Interviewer: A tyrosine on one of the target's helices lies against both helices of a 63-residue minibinder. The target is a Thoeris anti-defense 2-like domain-containing protein from Xenorhabdus.

Its sequence, possibly a single domain, is: MSEISKPENMNASLKCPFNPDQYRDYGADIIVPAGSFAWALSKVYLGKQLYRNGWNAPKEHMRLAYESVANNSEGNGDGPAYIEKSDQDGYWFPWKPTQEDLMACDWKLL

The binder starts as: MSRRRRREEKFDEALFDKIMSEVAALMGKAKSPEDKEYLANVIIAIKAVFEQLKRLREEERRR

Backbone model:
Amino acid sequence: MSEISKPENMNASLKCPFNPDQYRDYGADIIVPAGSFAWALSKVYLGKQLYRNGWNAPKEHMRLAYESVANNSEGNGDGPAYIEKSDQDGYWFPWKPTQEDLMACDWKLL
Amino acid sequence: MSRRRRREEKFDEALFDKIMSEVAALMGKAKSPEDKEYLANVIIAIKAVFEQLKRLREEERRR
């Protein structure tokens, strides 16, 4: 009764429609759901900046960054890669995803 | 001015390994089977993305 009076399909609306069979055996043109964290990772490795709806965009976004290691590297001035996120004051911090971030399907390009 | 296309060759597998470790840890903490299954799908998708990016980089390097 309540399911009919509240026809909510909360799982389908809130989560990305992953289809893992499309990824496991195919290496060429793998398409992950747009808005998923995996999709966001693919964009950040291409140099894009991303955010979620709950972030105070454009101030808060994530991007790929490199540590500054000029003296002990091969002389390119680039250190190891990491993901950083800005806060609403414009400061950048090394960032790791929460469970909510990993499960989100509202990732957007800035 | 020219920064070397080595940035693409420095595509850091260690960063992917760290991300995969963090997702696996969060999957182990998830309480509901539905969340664990969803995070497992996230892991599969992340791995697929990494394999695709690695392959594209290898194809560019070879050209």
């Amino acid at each position: 009764m309540s399911e009919i009076s509240k026809p909510e399909n909360m799982n389908a609306s809130l989560k990305c429609p992953f289809n893992p069979d499309q990824y496991r055996d195919y290496g060429a043109d793998i398409i992950v759901p747009a808005g998923s964290f995996a999709w966001a990772l693919s964009k950040v490795y291409l140099g894009k900046q991303l955010y979620r709806n709950g972030w105070n965009a454009p101030k808060e976004h994530m991007r790929l960054a490199y540590e500054s290691v000029a003296n002990n590297s091969e002389g390119n001035g680039d250190g190891p890669a990491y993901i950083e996120k800005s806060d609403q004051d414009g400061y950048w911090f090394p960032w790791k995803p929460t469970q909510e971030d990993l499960m989100a399907c509202d990732w957007k390009l800035l | 001015m020219s920064r070397r296309r080595r940035r693409e060759e420095k595509f850091d597998e260690a960063l992917f390994d760290k991300i995969m470790s963090e997702v696996a840890a969060l999957m182990g903490k998830a309480k509901s089977p539905e969340d664990k299954e969803y995070l497992a799908n996230v892991i599969i998708a992340i791995k697929a993305v990494f394999e695709q990016l690695k392959r594209l980089r290898e194809e560019e390097r070879r050209r």

How do they meet?

Designer: That tyrosine is the target's Tyr45. The binder's first helix also meets the target's Leu41, Ala81 and Leu102, while the second runs past its Met103, Phe18 and Tyr23. All structures and outcomes here are computed by a prediction model, not measured. Each mutant is compared with the parent, the best design so far.

Interviewer: What does A30I do, in the loop between the binder's helices?

Designer: Ala30 only grazes the target's Gln99. The mutation is predicted to be harmless. Isoleucine rests against Gln99, but the binder's Leu39 loses that same contact, perhaps an even trade. The parent stays.

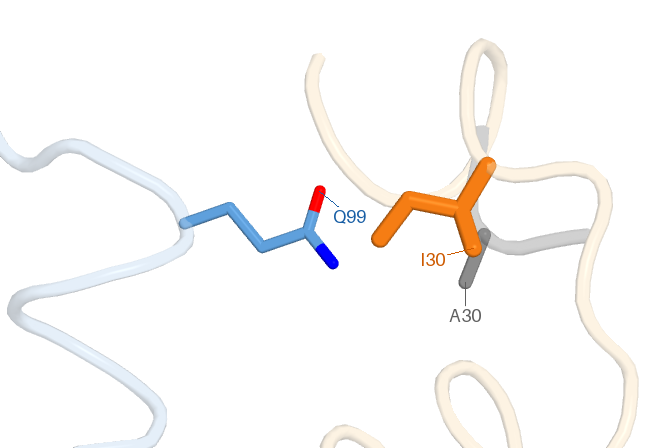
A30I beside the target's Gln99, with the old side chain gray, the new one orange and target residues blue, as in all close-ups. Each close-up shows one of several predicted models, with close polar atoms joined by dashes; the description keeps to bonds found in a majority of the models.

Interviewer: And R55K, late in the second helix?

Designer: Arg55 hydrogen-bonds to the backbone of the target's Gly27. The mutant ranks level with the parent and isn't kept. Lysine finds no lasting partner, so that bond seems dispensable.

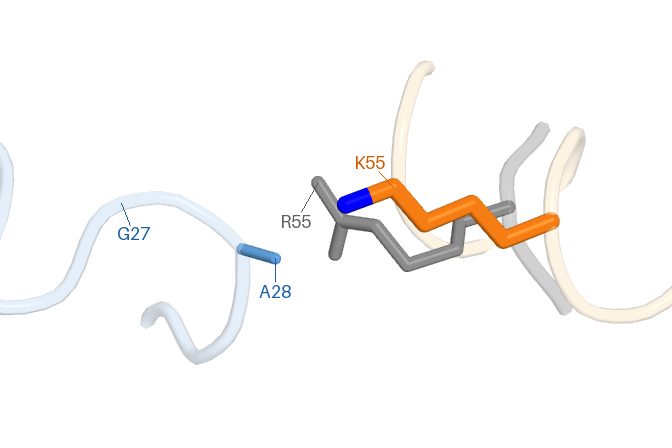
R55K near the target's Gly27 and Ala28.

Interviewer: L39E puts a charge on the same helix.

Designer: Leu39 lies against the target's Gln99, Leu102 and Met103. The score hardly moves, so leucine stays. Glutamate keeps Met103 and hydrogen-bonds to Gln99, which may offset the lost nonpolar contact.

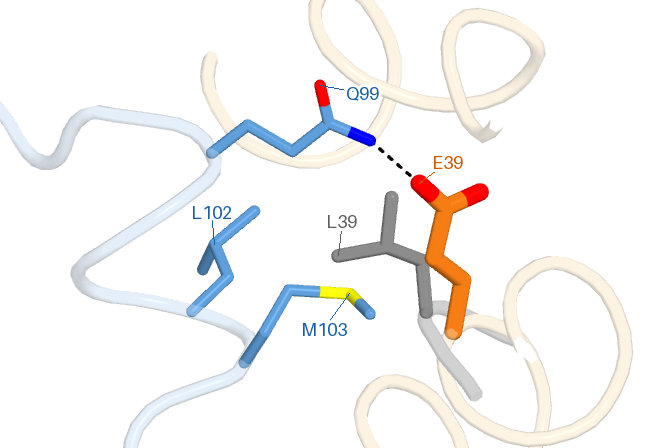
L39E with the target's Gln99, Leu102 and Met103.

Interviewer: What about E22D, in the first helix?

Designer: Glu22 leans on the target's Lys96. Shortening it makes no real difference to the ranking, and the parent stands. Aspartate has no stable target contact, suggesting that touching Lys96 matters little.

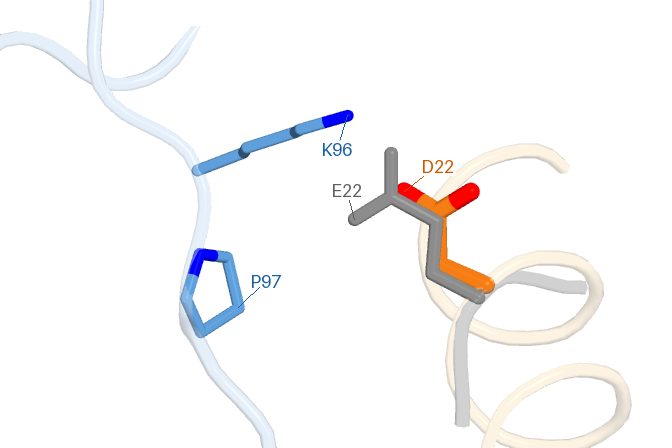
E22D near the target's Lys96 and Pro97.

Interviewer: Suppose R7K and E22K come together.

Designer: In the first helix, Arg7 forms a salt bridge with the target's Asp78, and Glu22 meets its Lys96. This mutant is far inferior by the score. It has no reliable modelled placement, so its contacts can't be read. Lys22 might repel Lys96, or Lys7 might replace arginine poorly.

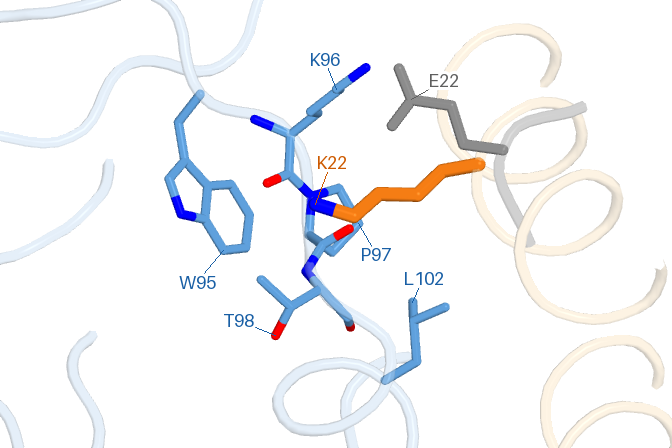
E22K, with the mutant overlaid on the parent's pose, near the target's Trp95, Lys96, Pro97, Thr98 and Leu102.

Interviewer: How does L53E fare?

Designer: Leu53, on the second helix, sits against the target's Tyr45. The mutation is predicted to be harmful. Glutamate leaves the ring and only brushes the target's Ser42 and Leu46. A new hydrogen bond from the binder's Gln52 to the target's Ile30 backbone apparently can't replace the nonpolar cover on Tyr45.

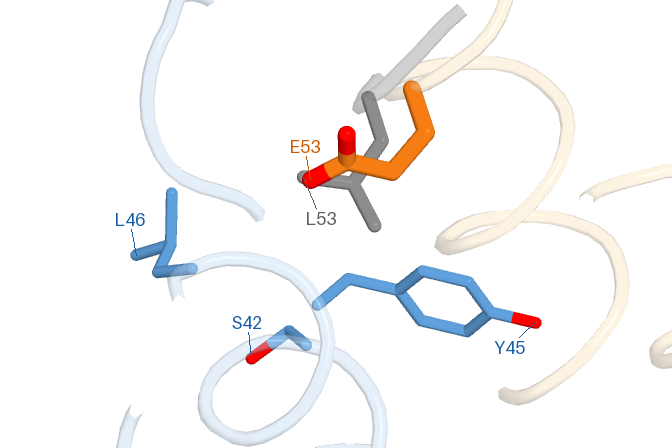
L53E with the target's Ser42, Tyr45 and Leu46.

Interviewer: Take A30S with A45V.

Designer: The loop's Ala30 skims the target's Gln99, while Ala45, on the second helix, nestles against its Phe18, Tyr23 and Val32. The pair ranks worse. Serine makes no steady contact. Valine adds the target's Ala38, but the binder's Val49 loses it, and Leu39 loses the target's Met103. Branched valine may crowd a snug spot, though serine could share the blame.

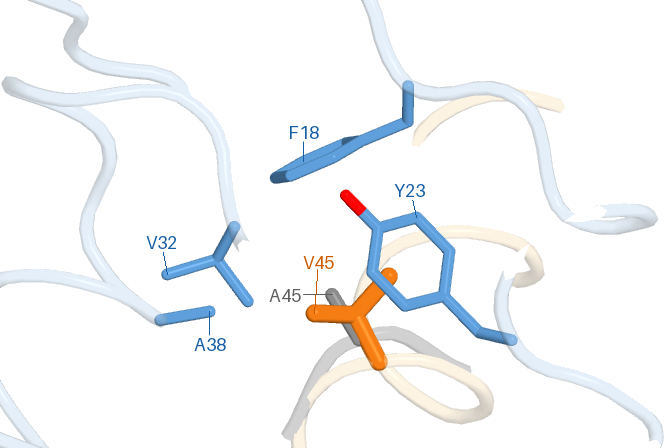
A45V among the target's Phe18, Tyr23, Val32 and Ala38.

Interviewer: V23A trims a side chain on the first helix.

Designer: Val23 presses against the target's Leu102. The mutant is superior by the score and becomes the parent. Alanine scarcely reaches Leu102, but the binder's Val42 now does. Removing bulk may let the neighboring helix settle closer.

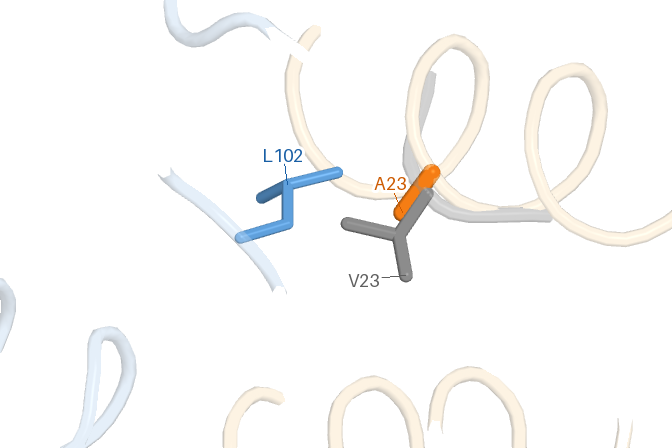
V23A beside the target's Leu102.

Interviewer: On that parent, what about R7M and V42F?

Designer: Arg7 touches the target's Asn76 and pairs with its Asp78. Val42, on the second helix, meets the target's Phe18 and Leu102. Together the mutations rank far worse. Methionine holds nothing. Phenylalanine adds the target's Phe37 and Ala38, but the binder's Ile46 loses Phe37. The missing salt bridge or a crowding ring could each be responsible.

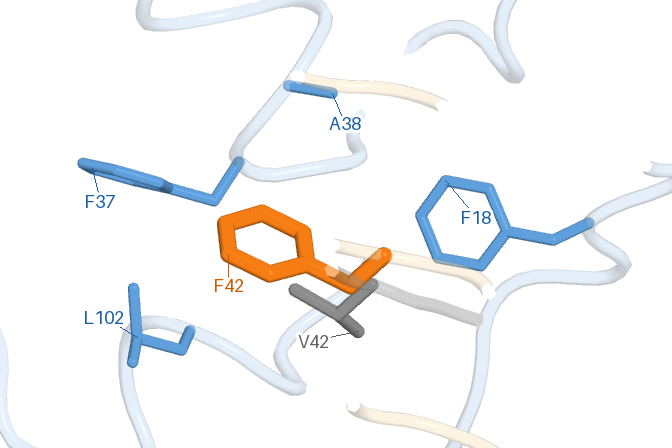
V42F among the target's Phe18, Phe37, Ala38 and Leu102.

Interviewer: And Q52H, further along the second helix?

Designer: Gln52 is only just in reach of the target's Gly27 and Ile30. The swap is predicted to be neutral and isn't kept. Histidine lies against the target's Asp25, Asp29 and Ile30, hydrogen-bonding to Asp25 and the Ala28 backbone. Such bonds on a loop may merely replace bonds to water.

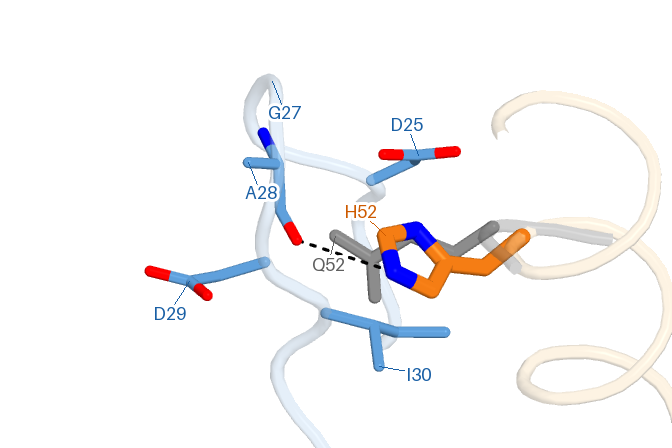
Q52H with the target's Asp25, Gly27, Ala28, Asp29 and Ile30.

Interviewer: L15F and I19F put rings on the first helix.

Designer: Leu15 contacts the target's Tyr45, Ala81, Tyr82 and Ile83, and Ile19 its Leu41. This mutant ranks better and takes over as parent. Phe15 keeps leucine's partners and adds Leu41 and Leu64, while Phe19 extends to Phe37, Ile83 and Pro97. The rings probably fill this nonpolar surface more completely, though neither is tested alone.

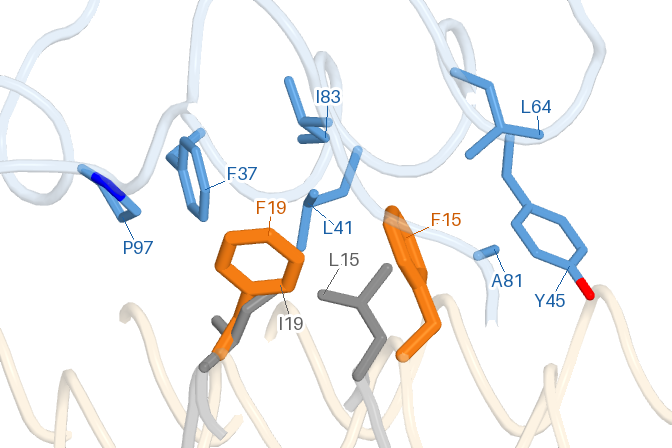
L15F and I19F against the target's Phe37, Leu41, Tyr45, Leu64, Ala81, Ile83 and Pro97.

Interviewer: What happens with F15Y and V49S?

Designer: Phe15 occupies that patch, and Val49, on the second helix, rests on the target's Val32, Ala38 and Ser42. The pair is predicted to be very harmful. Tyrosine retains just a trace of contact with Ala81, and serine only skims valine's old site. Both put hydroxyls into largely nonpolar surroundings, so either could be costly.

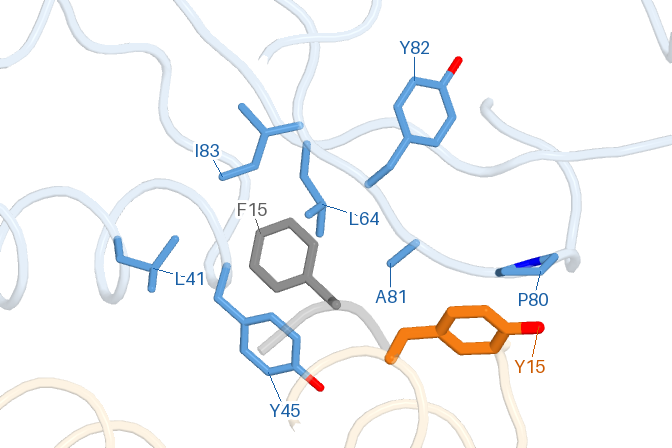
F15Y with the target's Leu41, Tyr45, Leu64, Pro80, Ala81, Tyr82 and Ile83.

Interviewer: How about E22Y with Y38F?

Designer: Glu22 touches the target's Lys96. Tyr38, early in the second helix, lies on the target's Lys15, Phe18 and Met103 and hydrogen-bonds to the backbone of Cys16 and Met103. The mutant is inferior by the score. Phe38 keeps the packing without those bonds, while Tyr22 adds contact with the target's Pro97, including a backbone hydrogen bond. The lost bonds or the added bulk might explain it.

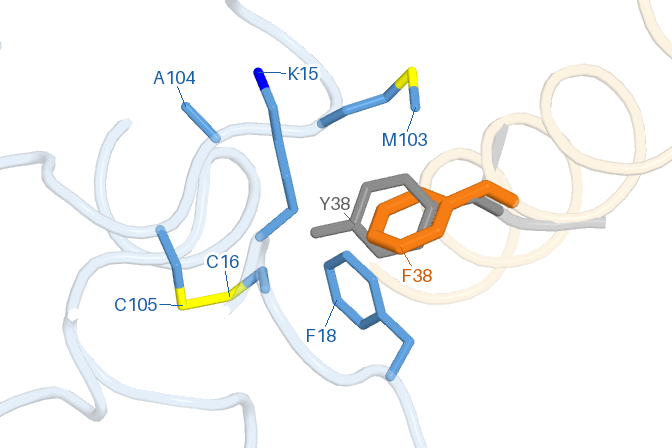
Y38F with the target's Lys15, Cys16, Phe18, Met103, Ala104 and Cys105.

Interviewer: And F16I with E22Q?

Designer: Phe16, on the first helix, covers the target's Leu41 and Tyr45, and Glu22 meets its Lys96. This one ranks much worse. Neither replacement keeps a stable contact, and the binder's Asp12 also loses Tyr45. Since E22D gives up Lys96 harmlessly in an earlier parent, the missing ring is the likelier cause, though that is an inference.

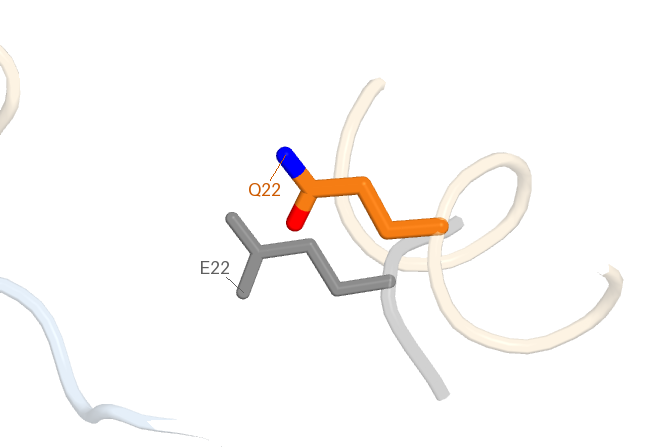
E22Q, with the parent overlaid on the mutant's pose and no target residue close enough to draw.

Interviewer: F19Q and Y38M each remove a ring.

Designer: Phe19 touches the target's Phe37, Leu41, Ile83 and Pro97, and Tyr38 has its packing and backbone bonds around the target's Met103. The combination is predicted to be harmless, and the parent stays. Glutamine keeps only Leu41. Methionine meets Lys15, Cys16 and Met103 without the hydrogen bonds. The binder's Leu26 and Val42 pick up the target's Leu102, which may compensate. So Tyr38's bonds seem optional here, and their loss alone is a doubtful explanation for the E22Y and Y38F result.

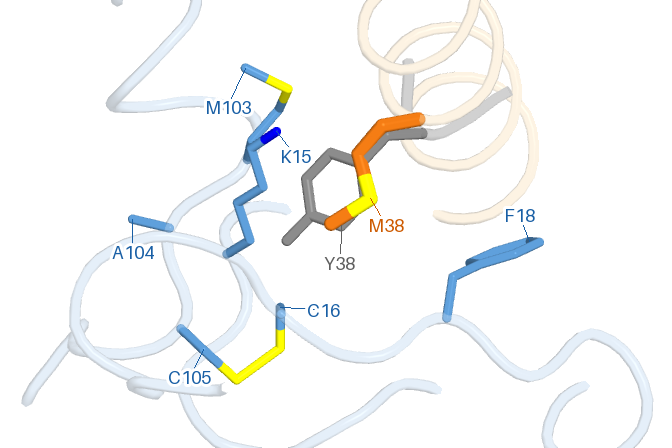
Y38M with the target's Lys15, Cys16, Phe18, Met103, Ala104 and Cys105.

Interviewer: What if D12Q accompanies Q52H?

Designer: Asp12, on the first helix, touches the target's Tyr45, and Gln52 now lies against its Asp29 and Ile30. The pair is predicted to be helpful and gives a new parent. Both replacements keep the same partners, while the binder's Phe11 shifts from Tyr45 to the target's Gly79. These contacts don't explain the gain. An uncharged residue may suit Tyr45, but Q52H is neutral alone only in an earlier parent, so the credit stays shared.

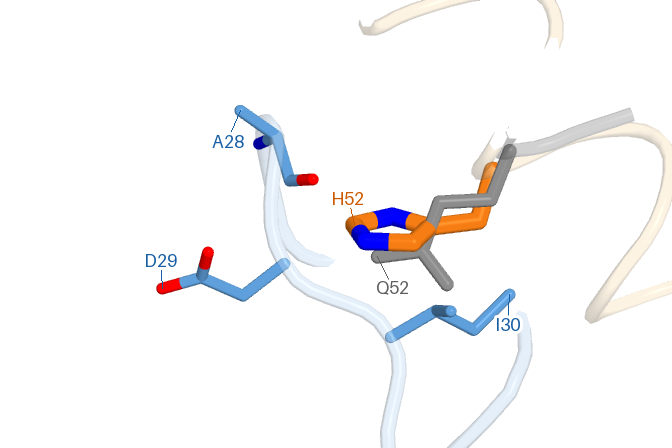
Q52H beside the target's Ala28, Asp29 and Ile30.

Interviewer: And E22I with A48R?

Designer: Glu22 now only brushes the target's Lys96, Pro97 and Leu102. Ala48, on the second helix, fits against its Tyr23 and Ile30. By the score, this mutant is far inferior. No trustworthy pose emerges. A long, charged arginine may not fit alanine's space, but isoleucine can't be excluded as the cause.

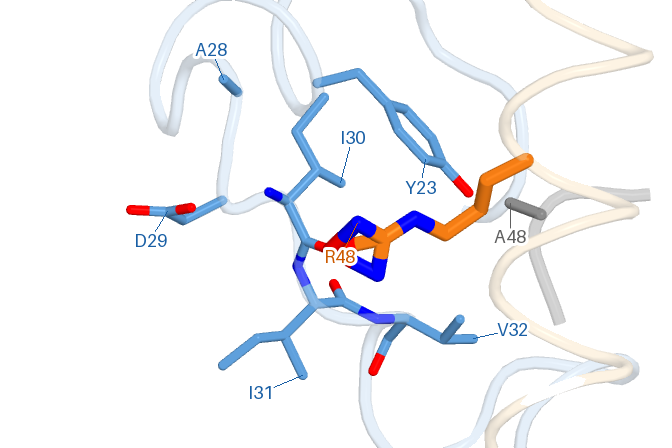
A48R near the target's Tyr23, Ala28, Asp29, Ile30, Ile31 and Val32.

Interviewer: Which design comes out best overall?

Designer: The one carrying D12Q, L15F, I19F, V23A and Q52H. It ranks far better than the start, with a confidently predicted interface.

Its sequence is: MSRRRRREEKFQEAFFDKFMSEAAALMGKAKSPEDKEYLANVIIAIKAVFEHLKRLREEERRR

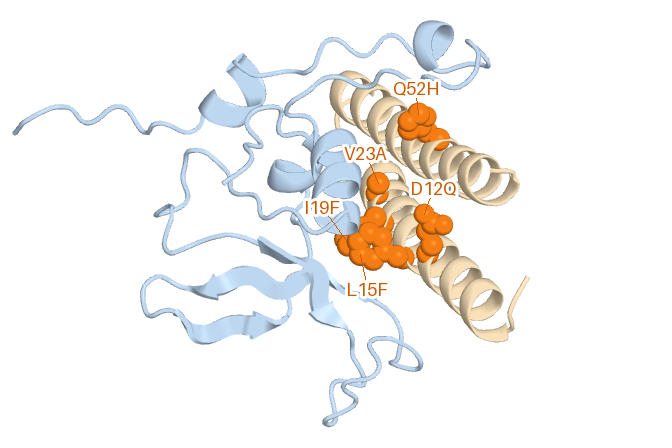
The whole final complex, with the target pale blue, the binder pale orange and side chains that differ from the start as orange spheres.

Interviewer: So what does this target want from a binder?

Designer: The predictions favor nonpolar cover around the target's Leu41 and Tyr45, supplied by phenylalanines at binder positions 15 and 16 and leucine at 53. Phenylalanine also suits 19, though it seems less essential. Alanine is preferred to valine at 23, facing the target's Leu102, and Gln12 with His52 is favored as a pair.

Along the binder's second helix, the best design keeps compact nonpolar residues, Val42, Ala45, Ile46, Ala48 and Val49, against the target's surface of Phe18, Tyr23, Val32 and Ala38. Binder positions 30, 39 and 55 tolerate the single changes tried, and Tyr38 can yield to methionine alongside F19Q.

The clearest thing to avoid is glutamate at 53. Paired mutations also caution against hydroxyls at 15 and 49, extra bulk at 42, 45 and 48, and replacing Arg7 or Phe16. Added contacts or hydrogen bonds alone don't guarantee a better prediction.